Designing a nanobody against the DCD domain of soybean NRP-A

The starting design was a 122-residue nanobody set against DCD domain-containing protein NRP-A from Glycine max. All structures and binding changes here were computed rather than measured, and reflect how a structure prediction model rated each interface.

Target sequence: ETIGGYIFVCNNDTMAENLQRQLFGLPPRYRDSVRTITPGLPIFLYNYSTHQLHGIFEAASFGGSNIDPTAWEDKKCPGESRFPAQVQVITRKVCEPLEEDSFRPILHHYDGPKFRLELSVPEALSLLDIFAN

Starting design: EVQLVESGGGVVQPGRSLRLSCAASGFTLINYVMHWVRQAPGKGLEWIGNIFDPDFISYNPSLKSLVTISRDDSTNTLYLQMNSLRAEDTAIYYCARGGLFSSGKIDYLSSWGKGTLVTVSS

Predicted complex (target, then binder):
Amino acid sequence: ETIGGYIFVCNNDTMAENLQRQLFGLPPRYRDSVRTITPGLPIFLYNYSTHQLHGIFEAASFGGSNIDPTAWEDKKCPGESRFPAQVQVITRKVCEPLEEDSFRPILHHYDGPKFRLELSVPEALSLLDIFAN
Amino acid sequence: EVQLVESGGGVVQPGRSLRLSCAASGFTLINYVMHWVRQAPGKGLEWIGNIFDPDFISYNPSLKSLVTISRDDSTNTLYLQMNSLRAEDTAIYYCARGGLFSSGKIDYLSSWGKGTLVTVSS
Repeated sequence: ETIGGYIFVCNNDTMAENLQRQLFGLPPRYRDSVRTITPGLPIFLYNYSTHQLHGIFEAASFGGSNIDPTAWEDKKCPGESRFPAQVQVITRKVCEPLEEDSFRPILHHYDGPKFRLELSVPEALSLLDIFAN
Repeated sequence: EVQLVESGGGVVQPGRSLRLSCAASGFTLINYVMHWVRQAPGKGLEWIGNIFDPDFISYNPSLKSLVTISRDDSTNTLYLQMNSLRAEDTAIYYCARGGLFSSGKIDYLSSWGKGTLVTVSS
């Protein structure tokens, strides 16, 4: 099934590195999901510390594993990233970050036993609309 | 069957520390965002924080300096460390399973334990 966008996660300690490297990463369990990302896909960045969603980015690569294994390198496991499910990004448009209450309603009704970071086409279009206002 | 069992509550003197545990069965903790919530006598539910990953932990700003959330993946157990306990920390403490975008919105939490009572006697 075609996805319409993807949300990556950071915190106050890692956000600068995400933006400086133009590379977003997620924990190992998201490898398969991130591999569905294709160039041009809308990408958003959620800051876990501030609960704000940043955008608008887009994929500059396919999603993959350890695109840059030195990014967020695990000191206990040299050569391994703590966030190996990765995608290169570019900024499509610098927007004001969204507060959680403004975007959570369009992400309502996540089915299944866990939340998902993949966005359907309608969800992605709705997020893009919110950012435009 | 999804089951969450809190333990470690009891009576404790002000200024002391206490670690609560939440043993999970029927699912793997690391695949979910896990939350701690408490309810003081006669009060509503108060979100304490959640954990998505050891690098991604979020706290209620008013409690951030007093609590630490962690988990042990090998035992499928969630922890809440509480320090410098005060009388107002007397509450039933719950763990719950939920999503990333809940921001302290308890209505989005799906599976709850029965809670463990902490009484801080002053």

Residues are numbered sequentially along each chain, without an antibody numbering scheme. In the binder's CDR2 loop, F52 and F56 lay against a largely hydrophobic patch that included target Y30, Y48, F83 and F115, while binder D53 and D55 formed salt bridges with target R29 and R82. In CDR3, L100 and F101 met target Y46 and nearby side chains. CDR1 touched target R29, P113 and F115. Each mutant was made from and compared with the reference, meaning the best design so far.

1. As a result of F to L at position 52, predicted affinity fell sharply. The phenylalanine had rested against target P27, Y30, Y48 and F115, and the mutant could not be placed reliably. Leucine probably lacked the broad, flat surface that suited these aromatic neighbours.

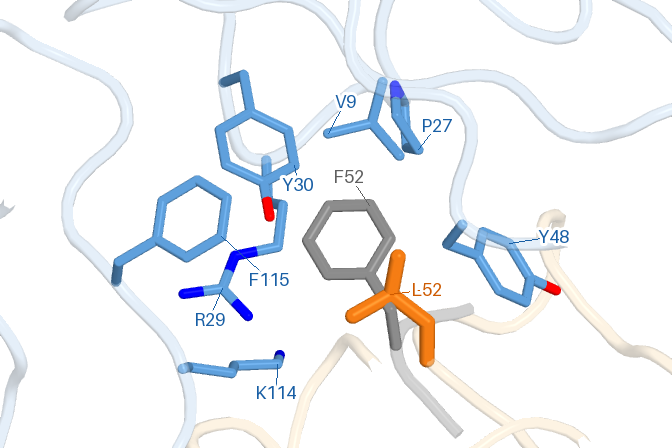
F to L at position 52, with the old side chain gray, the new one orange and target residues, including Y30, Y48 and F115, blue. These views use one predicted model apiece and draw its polar contacts as dashes; the text follows the consensus of the predictions, so the two can differ.

2. The mutant with F to L at position 52, S to N at position 58 and D to E at position 107 was predicted to bind far less tightly than the reference. No dependable binding geometry emerged. Losing the ring at 52 could alone account for this, so little was learned about the other substitutions.

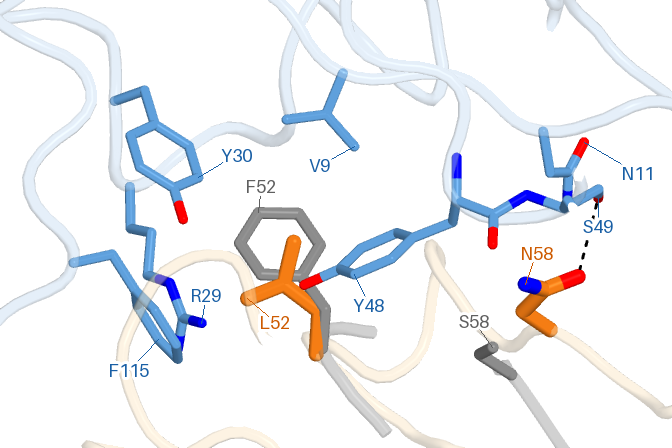
F to L at position 52 and S to N at position 58, with target Y30, Y48 and S49.

3. For D to M at position 53, F to L at position 56 and S to K at position 58, the predicted outcome was a large loss of affinity. The old residues had supplied a salt bridge to target R29, packing around target F83 and a hydrogen bond to target H51. Methionine could not keep that bridge, but the mutant's placement was uncertain and no single cause could be assigned.

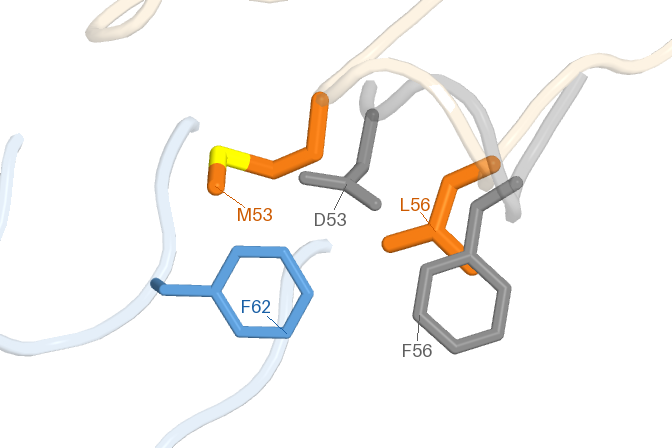
F to L at position 56 and D to M at position 53, with target F62.

4. Modelled binding was impaired by F to L at position 56, F to N at position 101 and S to H at position 103. Binder F101 had nestled among target I7, Y46, F103, R104 and L107, whereas asparagine made hydrogen bonds instead. Binder L56 lost touch with target V9 and Y48, and H103 exchanged target E100 for Y48 and H51. The new polar contacts may not have repaid the lost hydrophobic packing.

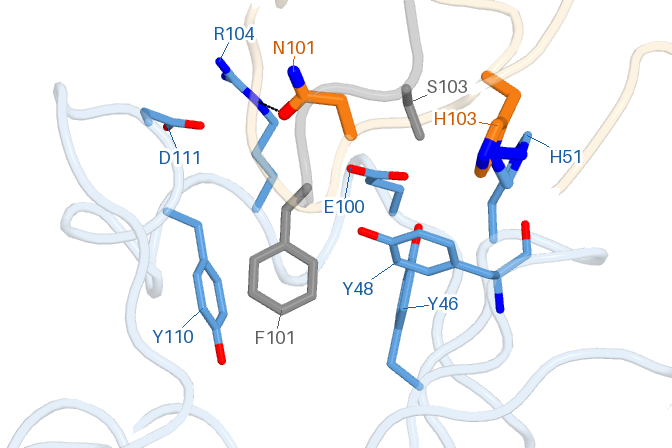
F to N at position 101 and S to H at position 103, with target Y46, H51 and R104.

5. Following S to N at position 58, the binder was expected to hold the target more tightly. Asparagine kept the serine's contacts with target Y48 and H51 and added a hydrogen bond to the Y48 backbone, plausibly because its amide reached farther. This mutant became the reference.

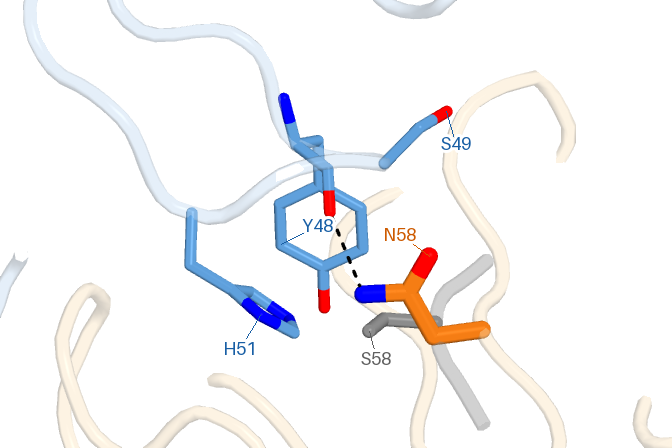
S to N at position 58, with target Y48, S49 and H51.

6. With V to F at position 33, computed affinity dropped steeply. Valine had only grazed target Y48 and F115, and no trustworthy pose was found with phenylalanine. There may have been too little room for a ring.

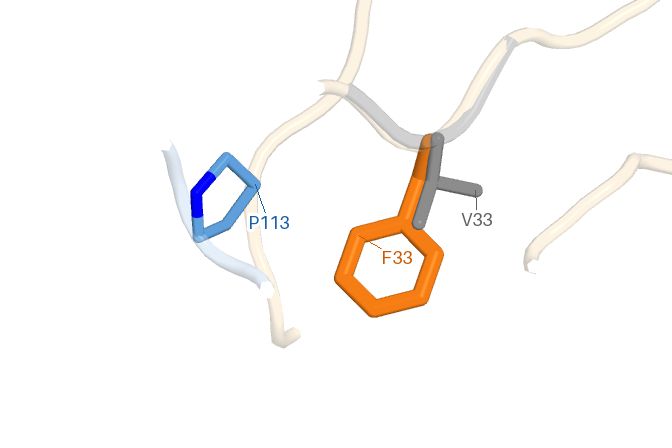
V to F at position 33, with target P113.

7. The mutant carrying N to G at position 50, D to E at position 55 and R to K at position 97 bound less tightly than the reference in the model. Glycine gave up a hydrogen bond to target Y48. Glutamate kept the salt bridge to target R82 but lost a backbone hydrogen bond to target N11. Either loss could have mattered, while binder position 97 had hardly met the target.

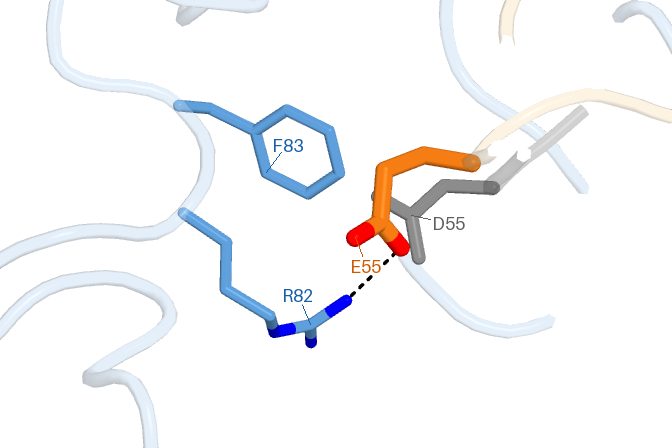
D to E at position 55, with target R82 and F83.

8. For N to D at position 31, the prediction was essentially no change in affinity. Aspartate gained a salt bridge to target K114, but a backbone hydrogen bond to target F115 disappeared, as did the bridge from binder D53 to target R29. These effects may have cancelled, and the reference stayed.

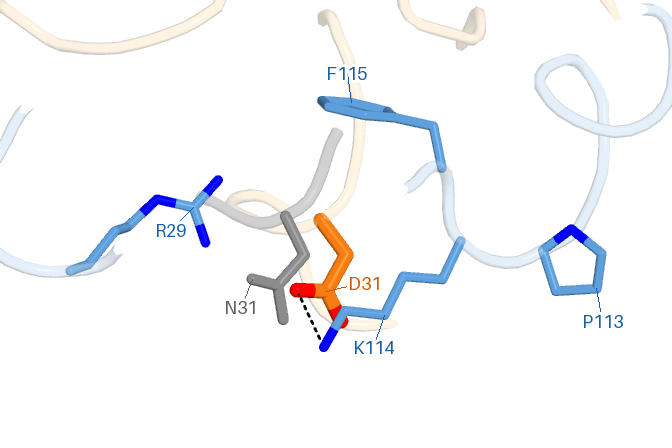
N to D at position 31, with target R29, K114 and F115.

9. Predicted binding was about unchanged by I to F at position 57. Both residues merely brushed target Y48, so the larger side chain apparently found little extra to hold. It was not kept.

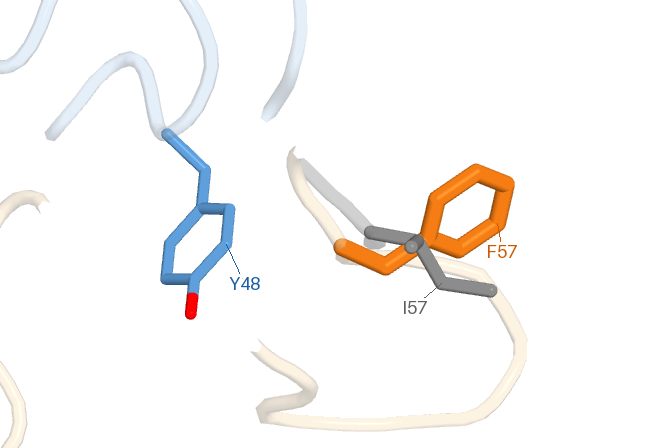
I to F at position 57, with target Y48.

10. After I to V at position 51, F to L at position 56 and I to V at position 57, the nanobody was predicted to bind more tightly. Leucine retained packing against target C10, N11 and F83, reached T14 and made a backbone hydrogen bond to Y48. Binder V57 gained a backbone hydrogen bond to target N11, while binder V51 remained peripheral. Smaller side chains may have let the loop's backbone settle closer. All three substitutions entered the reference.

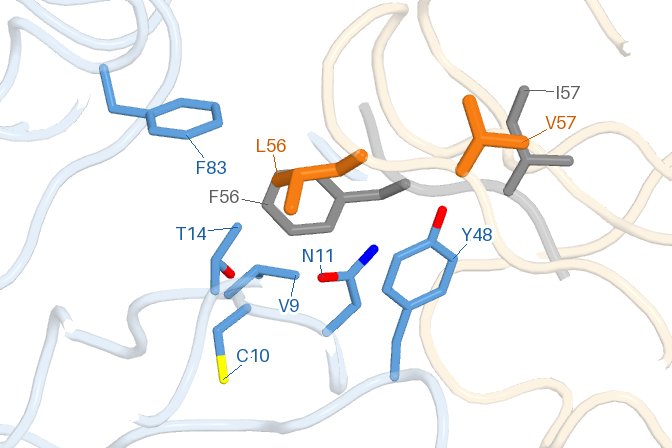
F to L at position 56 and I to V at position 57, with target N11, T14, Y48 and F83.

11. As a result of F to H at position 101, S to H at position 103 and Y to F at position 108, modelled affinity decreased greatly. Binder F101 had contacted a cluster including target Y46, F103 and L107, and binder Y108 had leaned on target R104. The more polar histidine may have suited that cluster poorly, though the mutant gave no reliable pose to inspect.

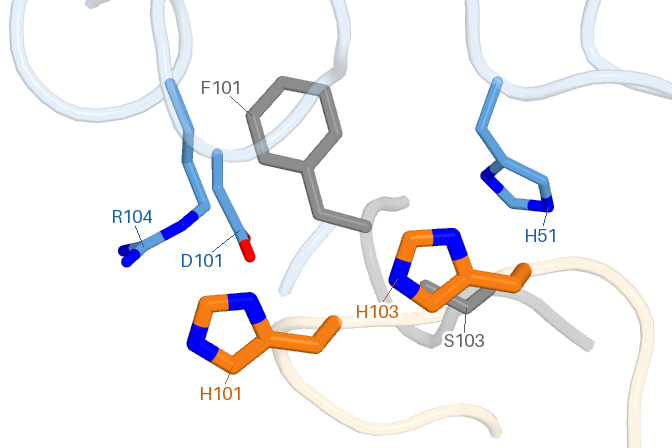
F to H at position 101 and S to H at position 103, with target H51, D101 and R104.

12. The complex with L to F at position 56 was predicted to be less tight than the reference. The restored ring reached target V9 and P27, but lost target T14 and the backbone hydrogen bond to Y48. This reversal isolated a preference for leucine in this background, suggesting that fit mattered more than bulk.

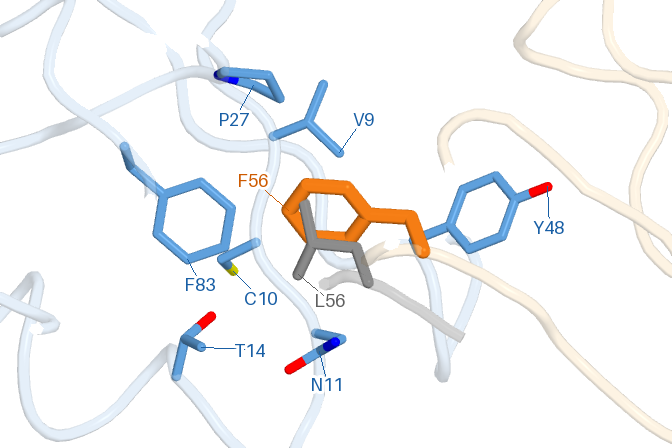
L to F at position 56, with target V9, T14, P27 and Y48.

13. For N to D at position 31, now on the newer reference, the computed outcome was little change in affinity. A hydrogen bond to target R29 became a salt bridge, perhaps with little net benefit because charged groups are costly to pull out of water. The reference stayed.

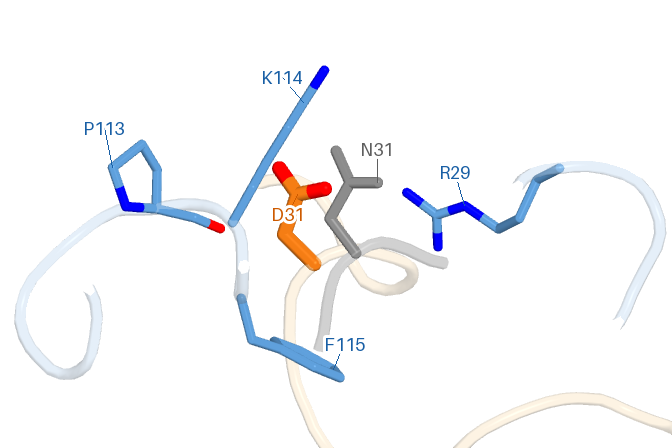
N to D at position 31, with target R29, P113 and K114.

14. Predicted binding was severely impaired by N to L at position 31, L to Y at position 100 and S to A at position 103. Binder L31 lost the hydrogen bond to target R29, and binder A103 met target Y48 and H51. The tyrosine lay by target Y110, K114, R116 and L117, instead of V9 and Y46. Its bulk may have shifted the interface, although it was not tested alone.

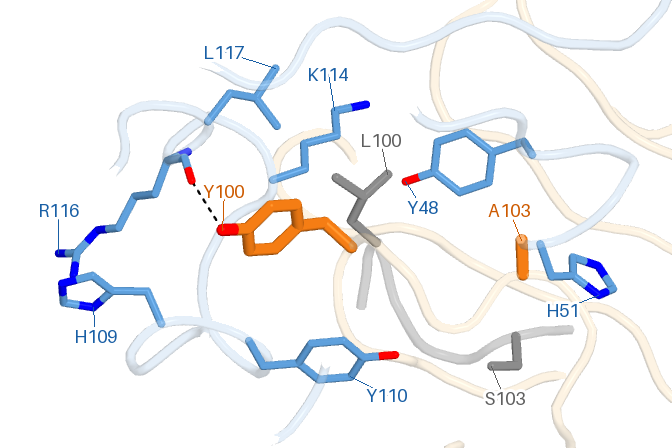
L to Y at position 100 and S to A at position 103, with target Y48, H51, Y110 and R116.

15. Following V to A at position 57, N to L at position 58 and G to H at position 104, the binder was expected to hold less tightly. Alanine lost the backbone hydrogen bond to target N11, and leucine still touched target Y48 and S49 but without hydrogen bonds. The histidine's contacts with target Y48 and H51 apparently did not compensate.

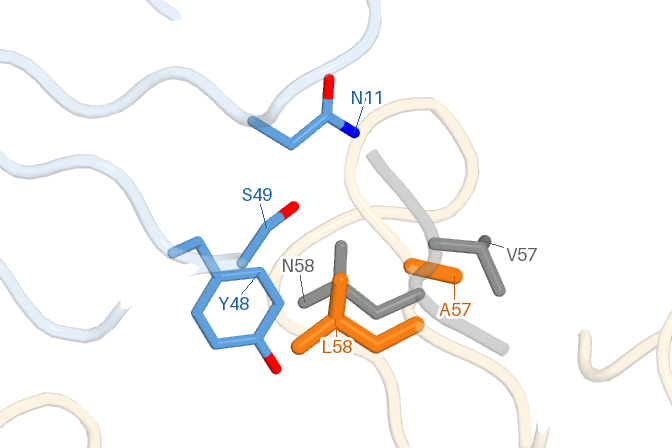
N to L at position 58 and V to A at position 57, with target N11, Y48 and S49.

16. With G to Y at position 99, predicted affinity rose slightly. Tyrosine only skimmed target Y110 and G112, so its own contacts explained little. It may have adjusted the loop, since binder L100 gained packing against target Y48 and binder F101 against target I7. This mutant became the reference.

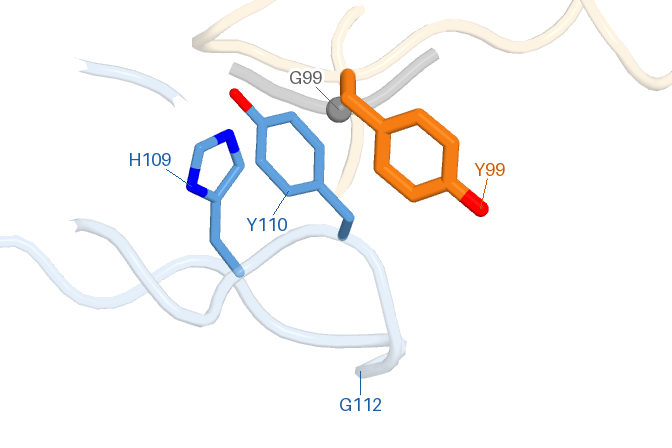
G to Y at position 99, with target H109, Y110 and G112.

The best design overall carried I to V at position 51, F to L at position 56, I to V at position 57, S to N at position 58 and G to Y at position 99. It was predicted to bind far better than the start, with a confidently modelled interface.

Final design: EVQLVESGGGVVQPGRSLRLSCAASGFTLINYVMHWVRQAPGKGLEWIGNVFDPDLVNYNPSLKSLVTISRDDSTNTLYLQMNSLRAEDTAIYYCARGYLFSSGKIDYLSSWGKGTLVTVSS

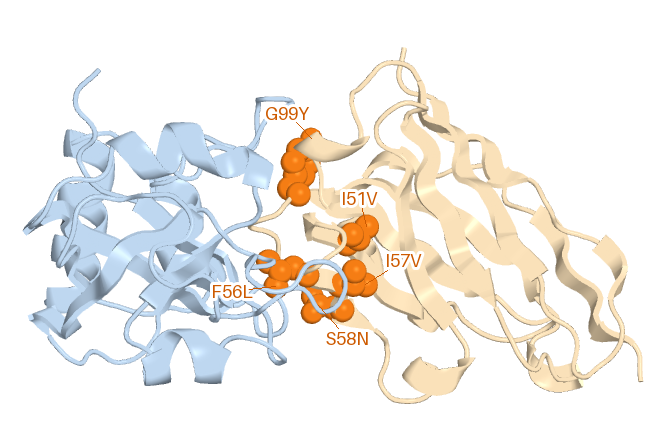
The final complex, with the target pale blue, the binder pale orange and side chains that differ from the start as orange spheres.

For this target, the predictions favored hydrophobic packing around its Y46, Y48 and F115, bordered by hydrogen bonds. Single substitutions supported an aromatic ring at binder position 52, leucine over phenylalanine at 56, and an asparagine at 58 able to reach the backbone of target Y48. Tyrosine at 99 helped slightly. Combined substitutions suggested, less firmly, keeping the binder's hydrophobic L100 and F101, its compact V57 near target N11, and its acidic D55 beside target R82. The predictions disfavored a bulky ring at binder position 33, along with combinations that put polar residues at 101 or tyrosine at 100, or stripped hydrogen bonds from CDR2. A negative charge at position 31 brought no predicted gain.